Swapping residues in a nanobody against a cytochrome b5 domain protein

The target is a cytochrome b5 heme-binding domain-containing protein.

Target sequence: MTRSQLALYNGEDKPEMYVAIKGYVYDVTSNAKSYGPGKAYHSLVARDCSRMLGMNILNVAKLYPEDGNSATNEPNHRRSEIDTWSVSDLTERQQATVDKWELFFKKRYRIVAVIVDHGFKTV

Starting nanobody, numbered sequentially along the chain: QVQLQESGGGLVQAGGSLRLSCAASGSTLSDYSAGWYRQAPGKQRELVAVILLTLPSYADSVKGRFTISRDNAKNTVYLQMDSLRPEDTAVYYCNAWTLDPSGPDYWGQGTQVTVSS

Co-folded model of the target and the binder:
Amino acid sequence: MTRSQLALYNGEDKPEMYVAIKGYVYDVTSNAKSYGPGKAYHSLVARDCSRMLGMNILNVAKLYPEDGNSATNEPNHRRSEIDTWSVSDLTERQQATVDKWELFFKKRYRIVAVIVDHGFKTV
Amino acid sequence: QVQLQESGGGLVQAGGSLRLSCAASGSTLSDYSAGWYRQAPGKQRELVAVILLTLPSYADSVKGRFTISRDNAKNTVYLQMDSLRPEDTAVYYCNAWTLDPSGPDYWGQGTQVTVSS
């Protein structure tokens, strides 16, 4: 599954709601109270949210407080290009938090796909 | 099957603090999403705060003033309310729900919070 395909699984474009963590795609459709449109955790839906979970942030704009998220002519102004998934630059504590979330999801949700066009940008 | 009991409500002056507790019995909250709602007279019930695993989420009106937390060993969810304002006056309800969409929601009886000016 590509990130562009994943973006459709938001409970509106497609009825299913998917959340990816560390490249694994989980079906969270059964928990619409947490993940449904307008719900507290909906901002995690339809993306690999590993970085958001590691940083404990639900607002995508806060991932890069002073980055190139300006509306100027930036290649990453495409919605799927905001890096919500990269964790290699996070602290050990933050990376452990991502692993805790991955374990939490594995216990509760089915894995339905793997992200094939992601990974860490550059290194 | 799960019973939720709120406590810690009361009357407080504006600028003061209260801590609400929601103790669960009959099952553990570790398998539930848990949160707090409030309802002021003549208004609809609104979400105040929710916590899922490590990640709290807050209504905009309470961000920076309220803190939700969970103690799984005590099977209890807390709402620390600081810098209280008269508009925070409401009945506060604890809510928990399972991942199963056909599963039951659990609600407490509510606890009154009154903030005097």

All structures and outcomes here come from computation, and none has been measured in an experiment.

The first candidate makes two swaps in the nanobody, Thr54Leu in CDR2 and Pro101Asp in CDR3. Thr54 hydrogen-bonds to the target's Trp101, while Pro101 rests against the target's Ser30. The result is a predicted loss, so the starting design remains the running best. No reliable binding position emerges. Leucine cannot make a side-chain hydrogen bond and aspartate lacks proline's stiffness, so either could be responsible.

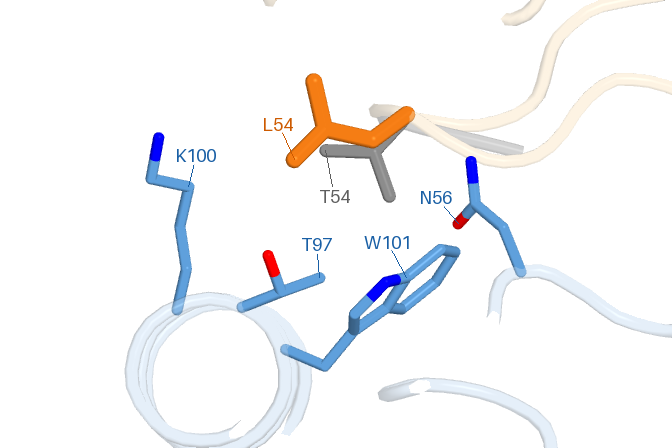
Thr54Leu is shown near the target's Asn56, Thr97, Lys100 and Trp101, with the old side chain gray, the new one orange and target residues blue. Throughout, dashed lines are the polar contacts of just the one model drawn; some don't hold up in repeat predictions, and the text doesn't count them.

Next come Trp97Glu and Gly103Ser, both in CDR3. Trp97 lies against the target's Lys33, and Gly103 makes no lasting contact. This candidate is predicted to bind more tightly and becomes the running best. Glu97 still leans on Lys33, Ser103 finds no steady partner, and the nanobody's Leu99 loses touch with the target's Tyr109. A smaller side chain may sit more easily beside the lysine, or serine may steady the loop, but the contacts do not settle it.

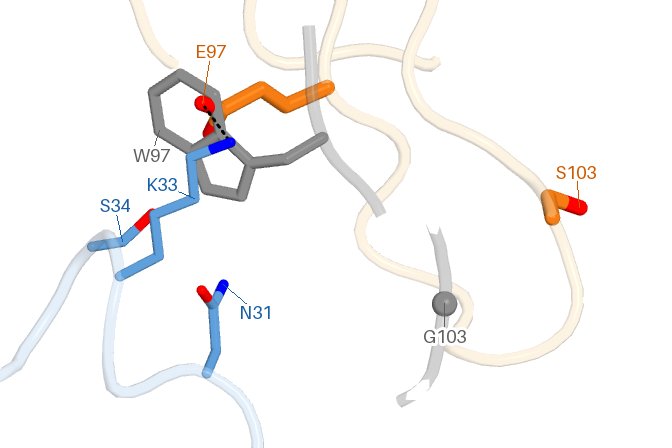
Trp97Glu and Gly103Ser are shown with the target's Asn31, Lys33 and Ser34.

Leu99Pro and Asp100Thr alter neighboring CDR3 positions. Leu99 packs against the target's Phe104 and Arg108, whereas Asp100 has no regular partner. The pair brings a predicted gain and is carried forward. Pro99 only brushes the target's Ser30 and Asn31, Thr100 grazes Ser30 and Lys33, and the nanobody's Asp105 now packs against Lys33. Since proline restricts the backbone, a better-placed loop may outweigh the hydrophobic contact given up.

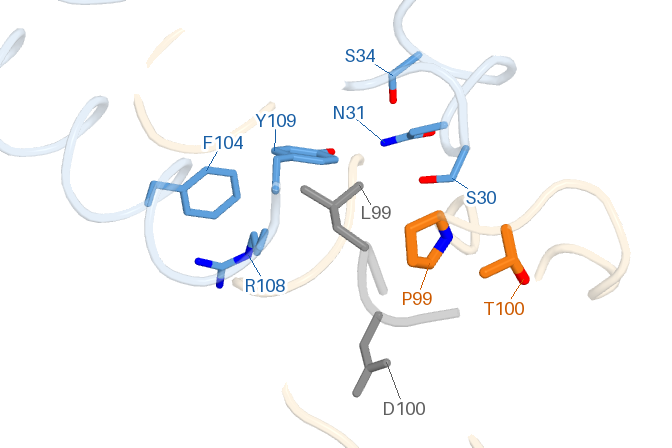
Leu99Pro and Asp100Thr are shown with the target's Ser30, Asn31, Phe104 and Arg108.

Thr100Glu and Ser102Asp add negative charge to CDR3, where Thr100 lightly touches the target's Ser30 and Lys33 and Ser102 makes no steady contact. Predicted binding is essentially unchanged, and the running best stays. Glu100 makes the same faint contacts and Asp102 finds no partner, which suggests that charge near a lysine does little unless it is positioned to pair.

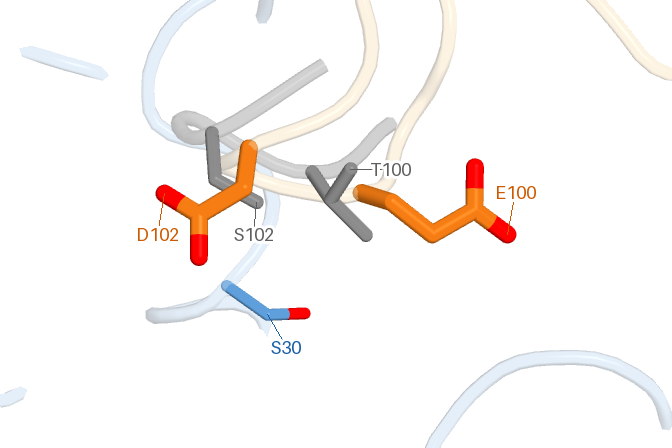
Thr100Glu and Ser102Asp are shown with the target's Ser30.

Another candidate combines Asp31Glu in CDR1 with Leu55Tyr in CDR2. Asp31 forms a salt bridge with the target's Arg108. Leu55 hydrogen-bonds through its backbone to the target's Tyr41 and nestles among Tyr41, Asn56, Leu58 and Trp101. A large predicted loss rules the pair out, and the complex cannot be modelled with confidence. Tyrosine may not fit the space leucine fills, and the longer glutamate may misplace the salt bridge.

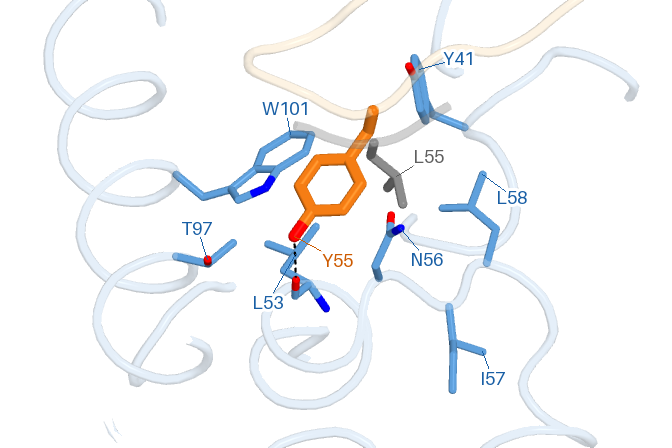
Leu55Tyr is shown among the target's Tyr41, Asn56, Ile57, Leu58 and Trp101.

Thr54Ser trims a methyl group from CDR2, and Glu97Trp restores the original CDR3 residue. In the running best, Thr54 hydrogen-bonds to the target's Asn56 and Trp101 and packs against its Thr97, while Glu97 just reaches Lys33 and Ser34. The candidate is predicted to bind more weakly and is dropped. Ser54 keeps only a backbone hydrogen bond to Asn56. Trp97 packs against Lys33 and hydrogen-bonds to Ser34, and Pro99 gains contact with the target's Arg108 and Tyr109. These additions may not repay the lost threonine contacts, or tryptophan's bulk may itself be a cost.

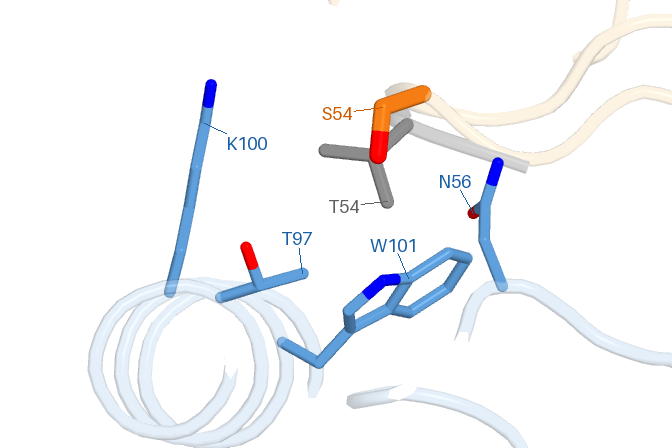
Thr54Ser is shown with the target's Asn56, Thr97, Lys100 and Trp101.

Leu52Met and Thr54Asp both fall in CDR2. Leu52 packs against the target's Tyr41, Trp101 and Phe104, with a backbone hydrogen bond to Tyr41, and Thr54 touches Asn56, Thr97 and Trp101. The prediction comes out about even, so neither swap is kept. Met52 preserves leucine's contacts and also reaches the target's Tyr35. Asp54 gives up Trp101 and Thr97 but makes a backbone hydrogen bond to Asn56 and a salt bridge with Lys100. Elsewhere, the nanobody's Asp31 gains a backbone hydrogen bond to Arg108, and Glu97 replaces Asp105 in packing against Lys33. The exchanges plausibly cancel.

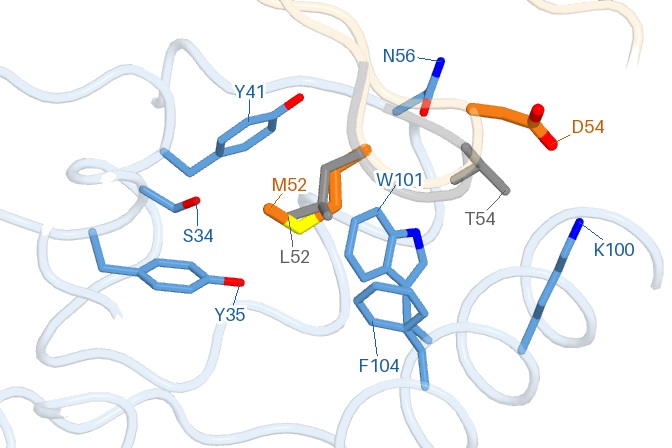
Leu52Met and Thr54Asp are shown with the target's Tyr35, Tyr41, Asn56, Lys100, Trp101 and Phe104.

Leu53Val and Leu55Phe reshape CDR2 while keeping it hydrophobic. Leu53 lies against Lys100, Trp101 and Phe104 on a target helix, and Leu55 sits between that Trp101 and the target's Tyr41, Asn56 and Leu58. Binding is predicted to be far weaker, and the running best holds. The model finds no dependable placement. Valine may fall short of the helix or phenylalanine may crowd its site, so hydrophobicity alone seems insufficient.

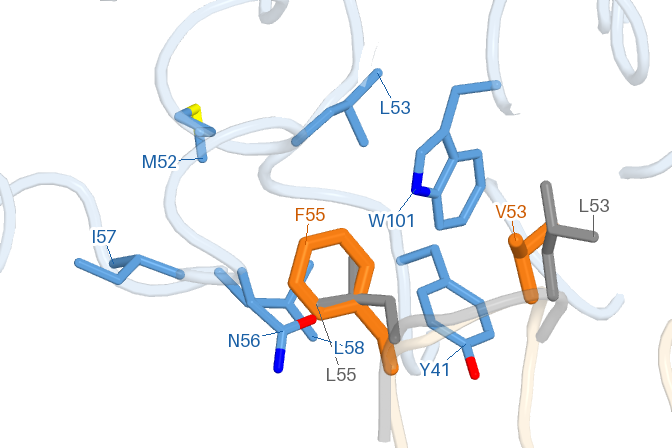
Leu53Val and Leu55Phe are shown with the target's Tyr41, Asn56, Ile57, Leu58 and Trp101.

Ser33Ala in CDR1 is tried together with Thr100Glu in CDR3. The nanobody's Ser33 skims the target's Ser34 and Tyr41, and Thr100 skims Ser30 and Lys33. A predicted gain makes this the new running best. Ala33 still grazes Ser34, Glu100 keeps threonine's light contacts, and Pro99 settles against the target's Asn31. Shedding a poorly used hydroxyl may help, especially as Thr100Glu was part of a neutral pair earlier, but alanine's effect is not isolated.

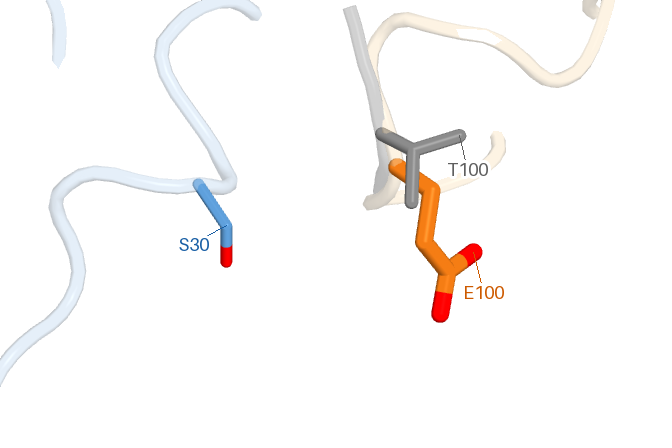
Thr100Glu is shown with the target's Ser30.

Thr54Leu returns, now with Leu55Met. Thr54 holds its hydrogen bonds to the target's Asn56 and Trp101 and its contact with Thr97, while Leu55 is surrounded by Tyr41, Leu44, Asn56, Ile57, Leu58 and Trp101. The predicted loss is large, and both swaps are discarded. Leu54 hardly reaches Asn56 and Trp101, and Met55 retains only Tyr41, including the backbone bond, and Trp101. In CDR3, Thr98 loses a backbone hydrogen bond to the target's Lys33 and Pro99 leaves Asn31. A poorer fit in CDR2 apparently disturbs the wider interface.

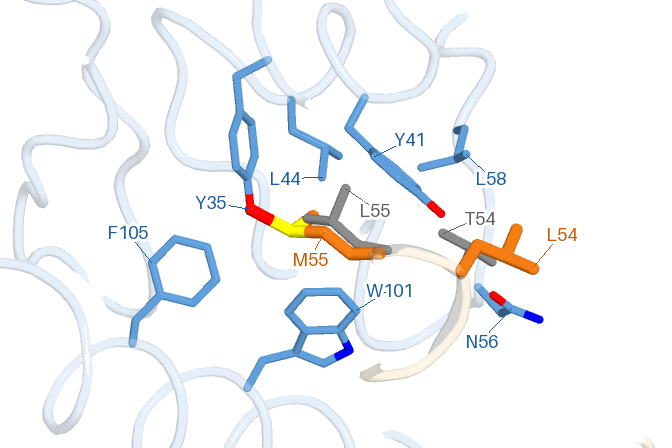
Thr54Leu and Leu55Met are shown with the target's Tyr41, Leu44, Asn56, Leu58 and Trp101, with the old binder laid onto the new pose.

Val50Pro and Asp105Ser act on separate loops. Val50 in CDR2 rests on the target's Tyr41, and Asp105 in CDR3 forms a salt bridge with its Lys33. This candidate is predicted to bind much more weakly and is set aside. Pro50 still meets Tyr41, joined by the nanobody's Ser57, but Ser105 has no steady partner. Thr98 also loses its hydrogen bonds to Lys33, and Pro99 its contact with Asn31. The salt bridge may hold CDR3 in place, although proline could also strain the strand at position 50.

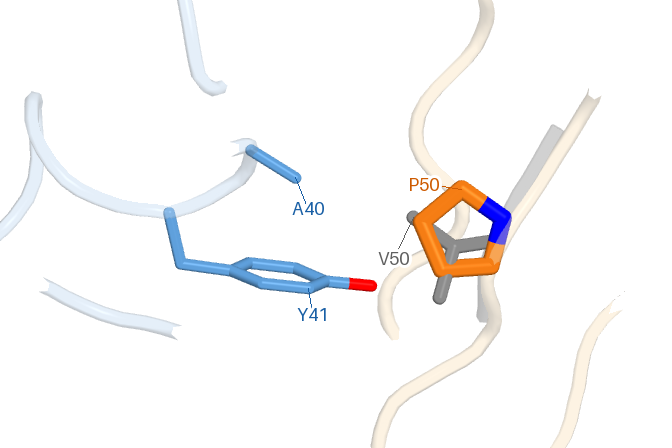
Val50Pro is shown with the target's Ala40 and Tyr41.

Leu55Val and Ser57Met shorten one CDR2 side chain and lengthen another. Leu55 fills the hollow lined by the target's Tyr41, Leu44, Leu58 and Trp101, and Ser57 makes glancing contact with Ala40, Tyr41 and Leu58. With a large predicted loss, the running best is unchanged. No convincing complex is obtained. Valine may leave the hollow partly empty, and methionine may lack room at its edge.

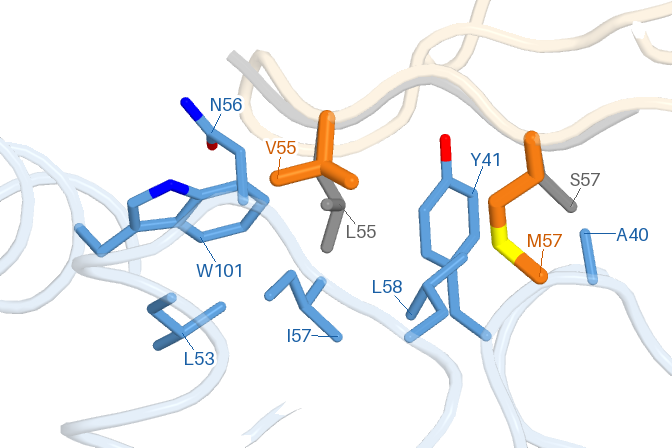
Leu55Val and Ser57Met, laid onto the earlier design's pose, are shown with the target's Ala40, Tyr41, Asn56, Leu58 and Trp101.

Ile51Pro and Ser57Leu replace lightly engaged CDR2 residues. Ile51 only brushes the target's Tyr41, as Ser57 does Ala40, Tyr41 and Leu58. Predicted binding falls steeply, and the candidate is rejected. Its position on the target is uncertain, so contacts offer no explanation. Proline removes a backbone hydrogen-bond donor and could distort the strand supporting CDR2, while leucine could crowd the target.

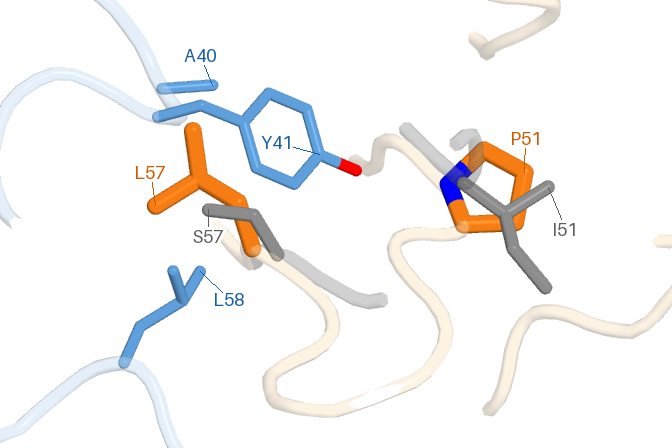
Ile51Pro and Ser57Leu, laid onto the earlier design's pose, are shown with the target's Ala40, Tyr41 and Leu58.

Leu52Phe and Leu55Lys change the residues whose backbones hydrogen-bond to the target's Tyr41. Leu52 also packs against Tyr41, Trp101 and Phe104, and Leu55 occupies the adjacent hollow. The pair is predicted to bind far more weakly and goes no further. Again the model cannot place the nanobody reliably. Burying lysine's charge among nonpolar groups is probably costly, and a rigid ring at 52 may fit less readily than leucine or methionine.

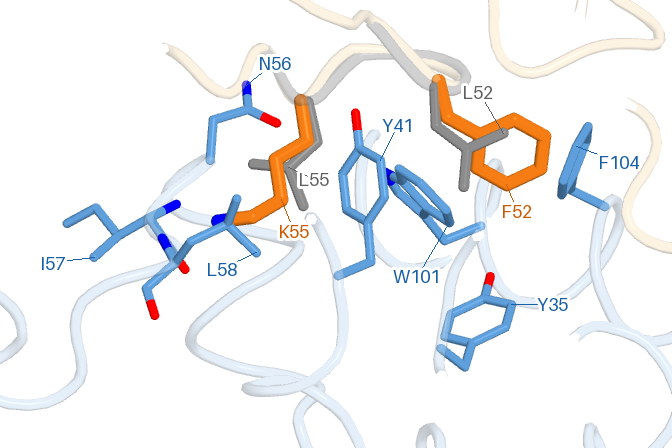
Leu52Phe and Leu55Lys, laid onto the earlier design's pose, are shown with the target's Tyr35, Tyr41, Leu58, Trp101 and Phe104.

Glu97Val and Ser102Asp revisit CDR3, where Glu97 lies against the target's Lys33 and Ser102 has no lasting contact. They yield a predicted gain, and both enter the running best. Val97 continues to pack against Lys33, and Asp102 remains unpartnered. The contacts do not account for the improvement, but position 97 evidently needs no charge, and a compact side chain may suit the hydrocarbon stem of the lysine.

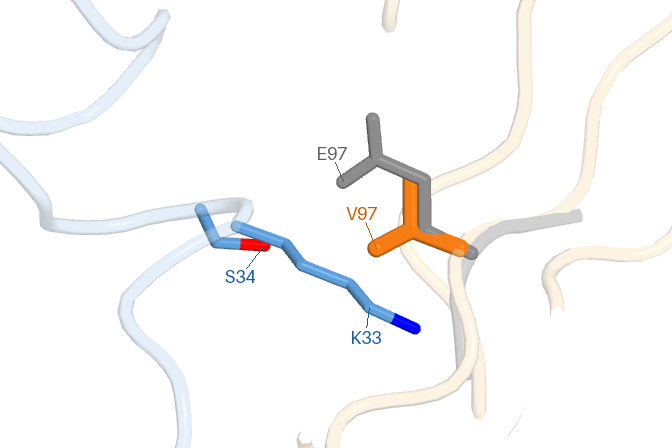
Glu97Val is shown with the target's Lys33 and Ser34.

Leu55Trp and Ser57Asp put bulk and charge into CDR2. Leu55 is enclosed by the target's Tyr41, Leu44, Asn56, Ile57, Leu58 and Trp101, with Ser57 grazing Ala40, Tyr41 and Leu58. The outcome is a large predicted loss, leaving the running best in place. No trustworthy binding arrangement appears. Tryptophan is probably too big for the hollow, and aspartate may be ill suited to its largely nonpolar rim.

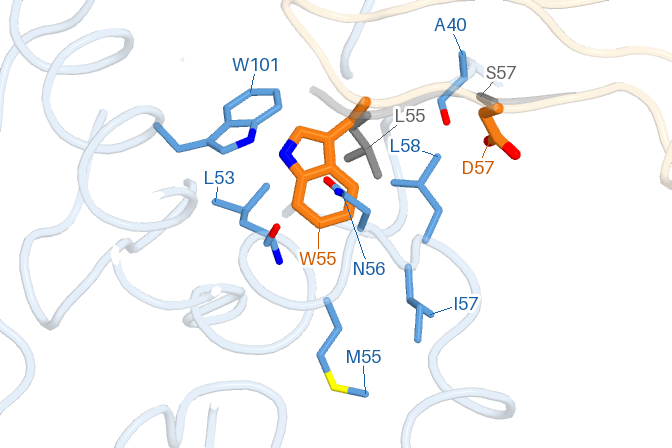
Leu55Trp and Ser57Asp, laid onto the earlier design's pose, are shown with the target's Ala40, Asn56, Ile57, Leu58 and Trp101.

The best design overall carries Ser33Ala, Trp97Val, Leu99Pro, Asp100Glu, Ser102Asp and Gly103Ser. It is predicted to bind far more tightly than the starting nanobody, with a confidently modelled interface.

Final sequence: QVQLQESGGGLVQAGGSLRLSCAASGSTLSDYAAGWYRQAPGKQRELVAVILLTLPSYADSVKGRFTISRDNAKNTVYLQMDSLRPEDTAVYYCNAVTPEPDSPDYWGQGTQVTVSS

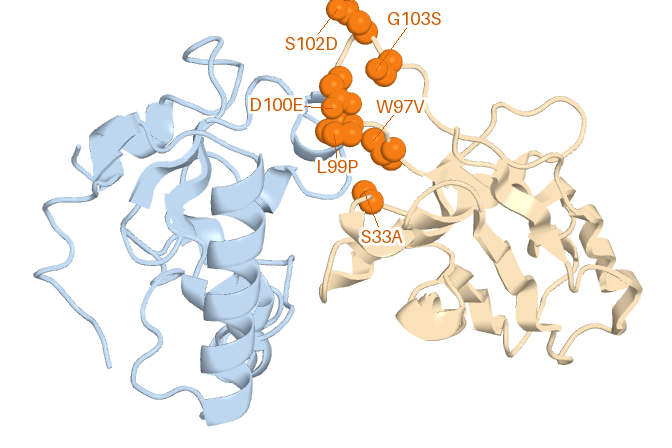
The whole final complex is shown with the target pale blue, the binder pale orange and the side chains that differ from the start as orange spheres.

Against this target, the predictions favor a closely fitted hydrophobic CDR2. The nanobody's Val50, Leu52, Leu53 and Leu55 together cover the target's Tyr41, Trp101, Phe104 and the hollow beside Leu58, with backbone hydrogen bonds from 52 and 55 to Tyr41. Position 54 suits a small polar residue, with threonine bonding to the target's Asn56 and Trp101. In CDR1, the favored design keeps Asp31 paired with the target's Arg108 and has alanine at 33.

In CDR3, the predictions favor a loop gathered around the target's Lys33. A compact Val97 packs against it, Asp105 supplies a salt bridge, Thr98 hydrogen-bonds to it, and Glu100 and Ser103 add backbone hydrogen bonds, while Pro99 rests on the target's Asn31.

The predictions argue most consistently against replacing the nanobody's Leu55, whether with an aromatic, shorter, more flexible or charged side chain. They also disfavor leucine at 54, proline at 50 or 51, larger residues at 57 and removing the charge at 105. Because every swap is tested with a partner, each of these cautions is an inference from pairs.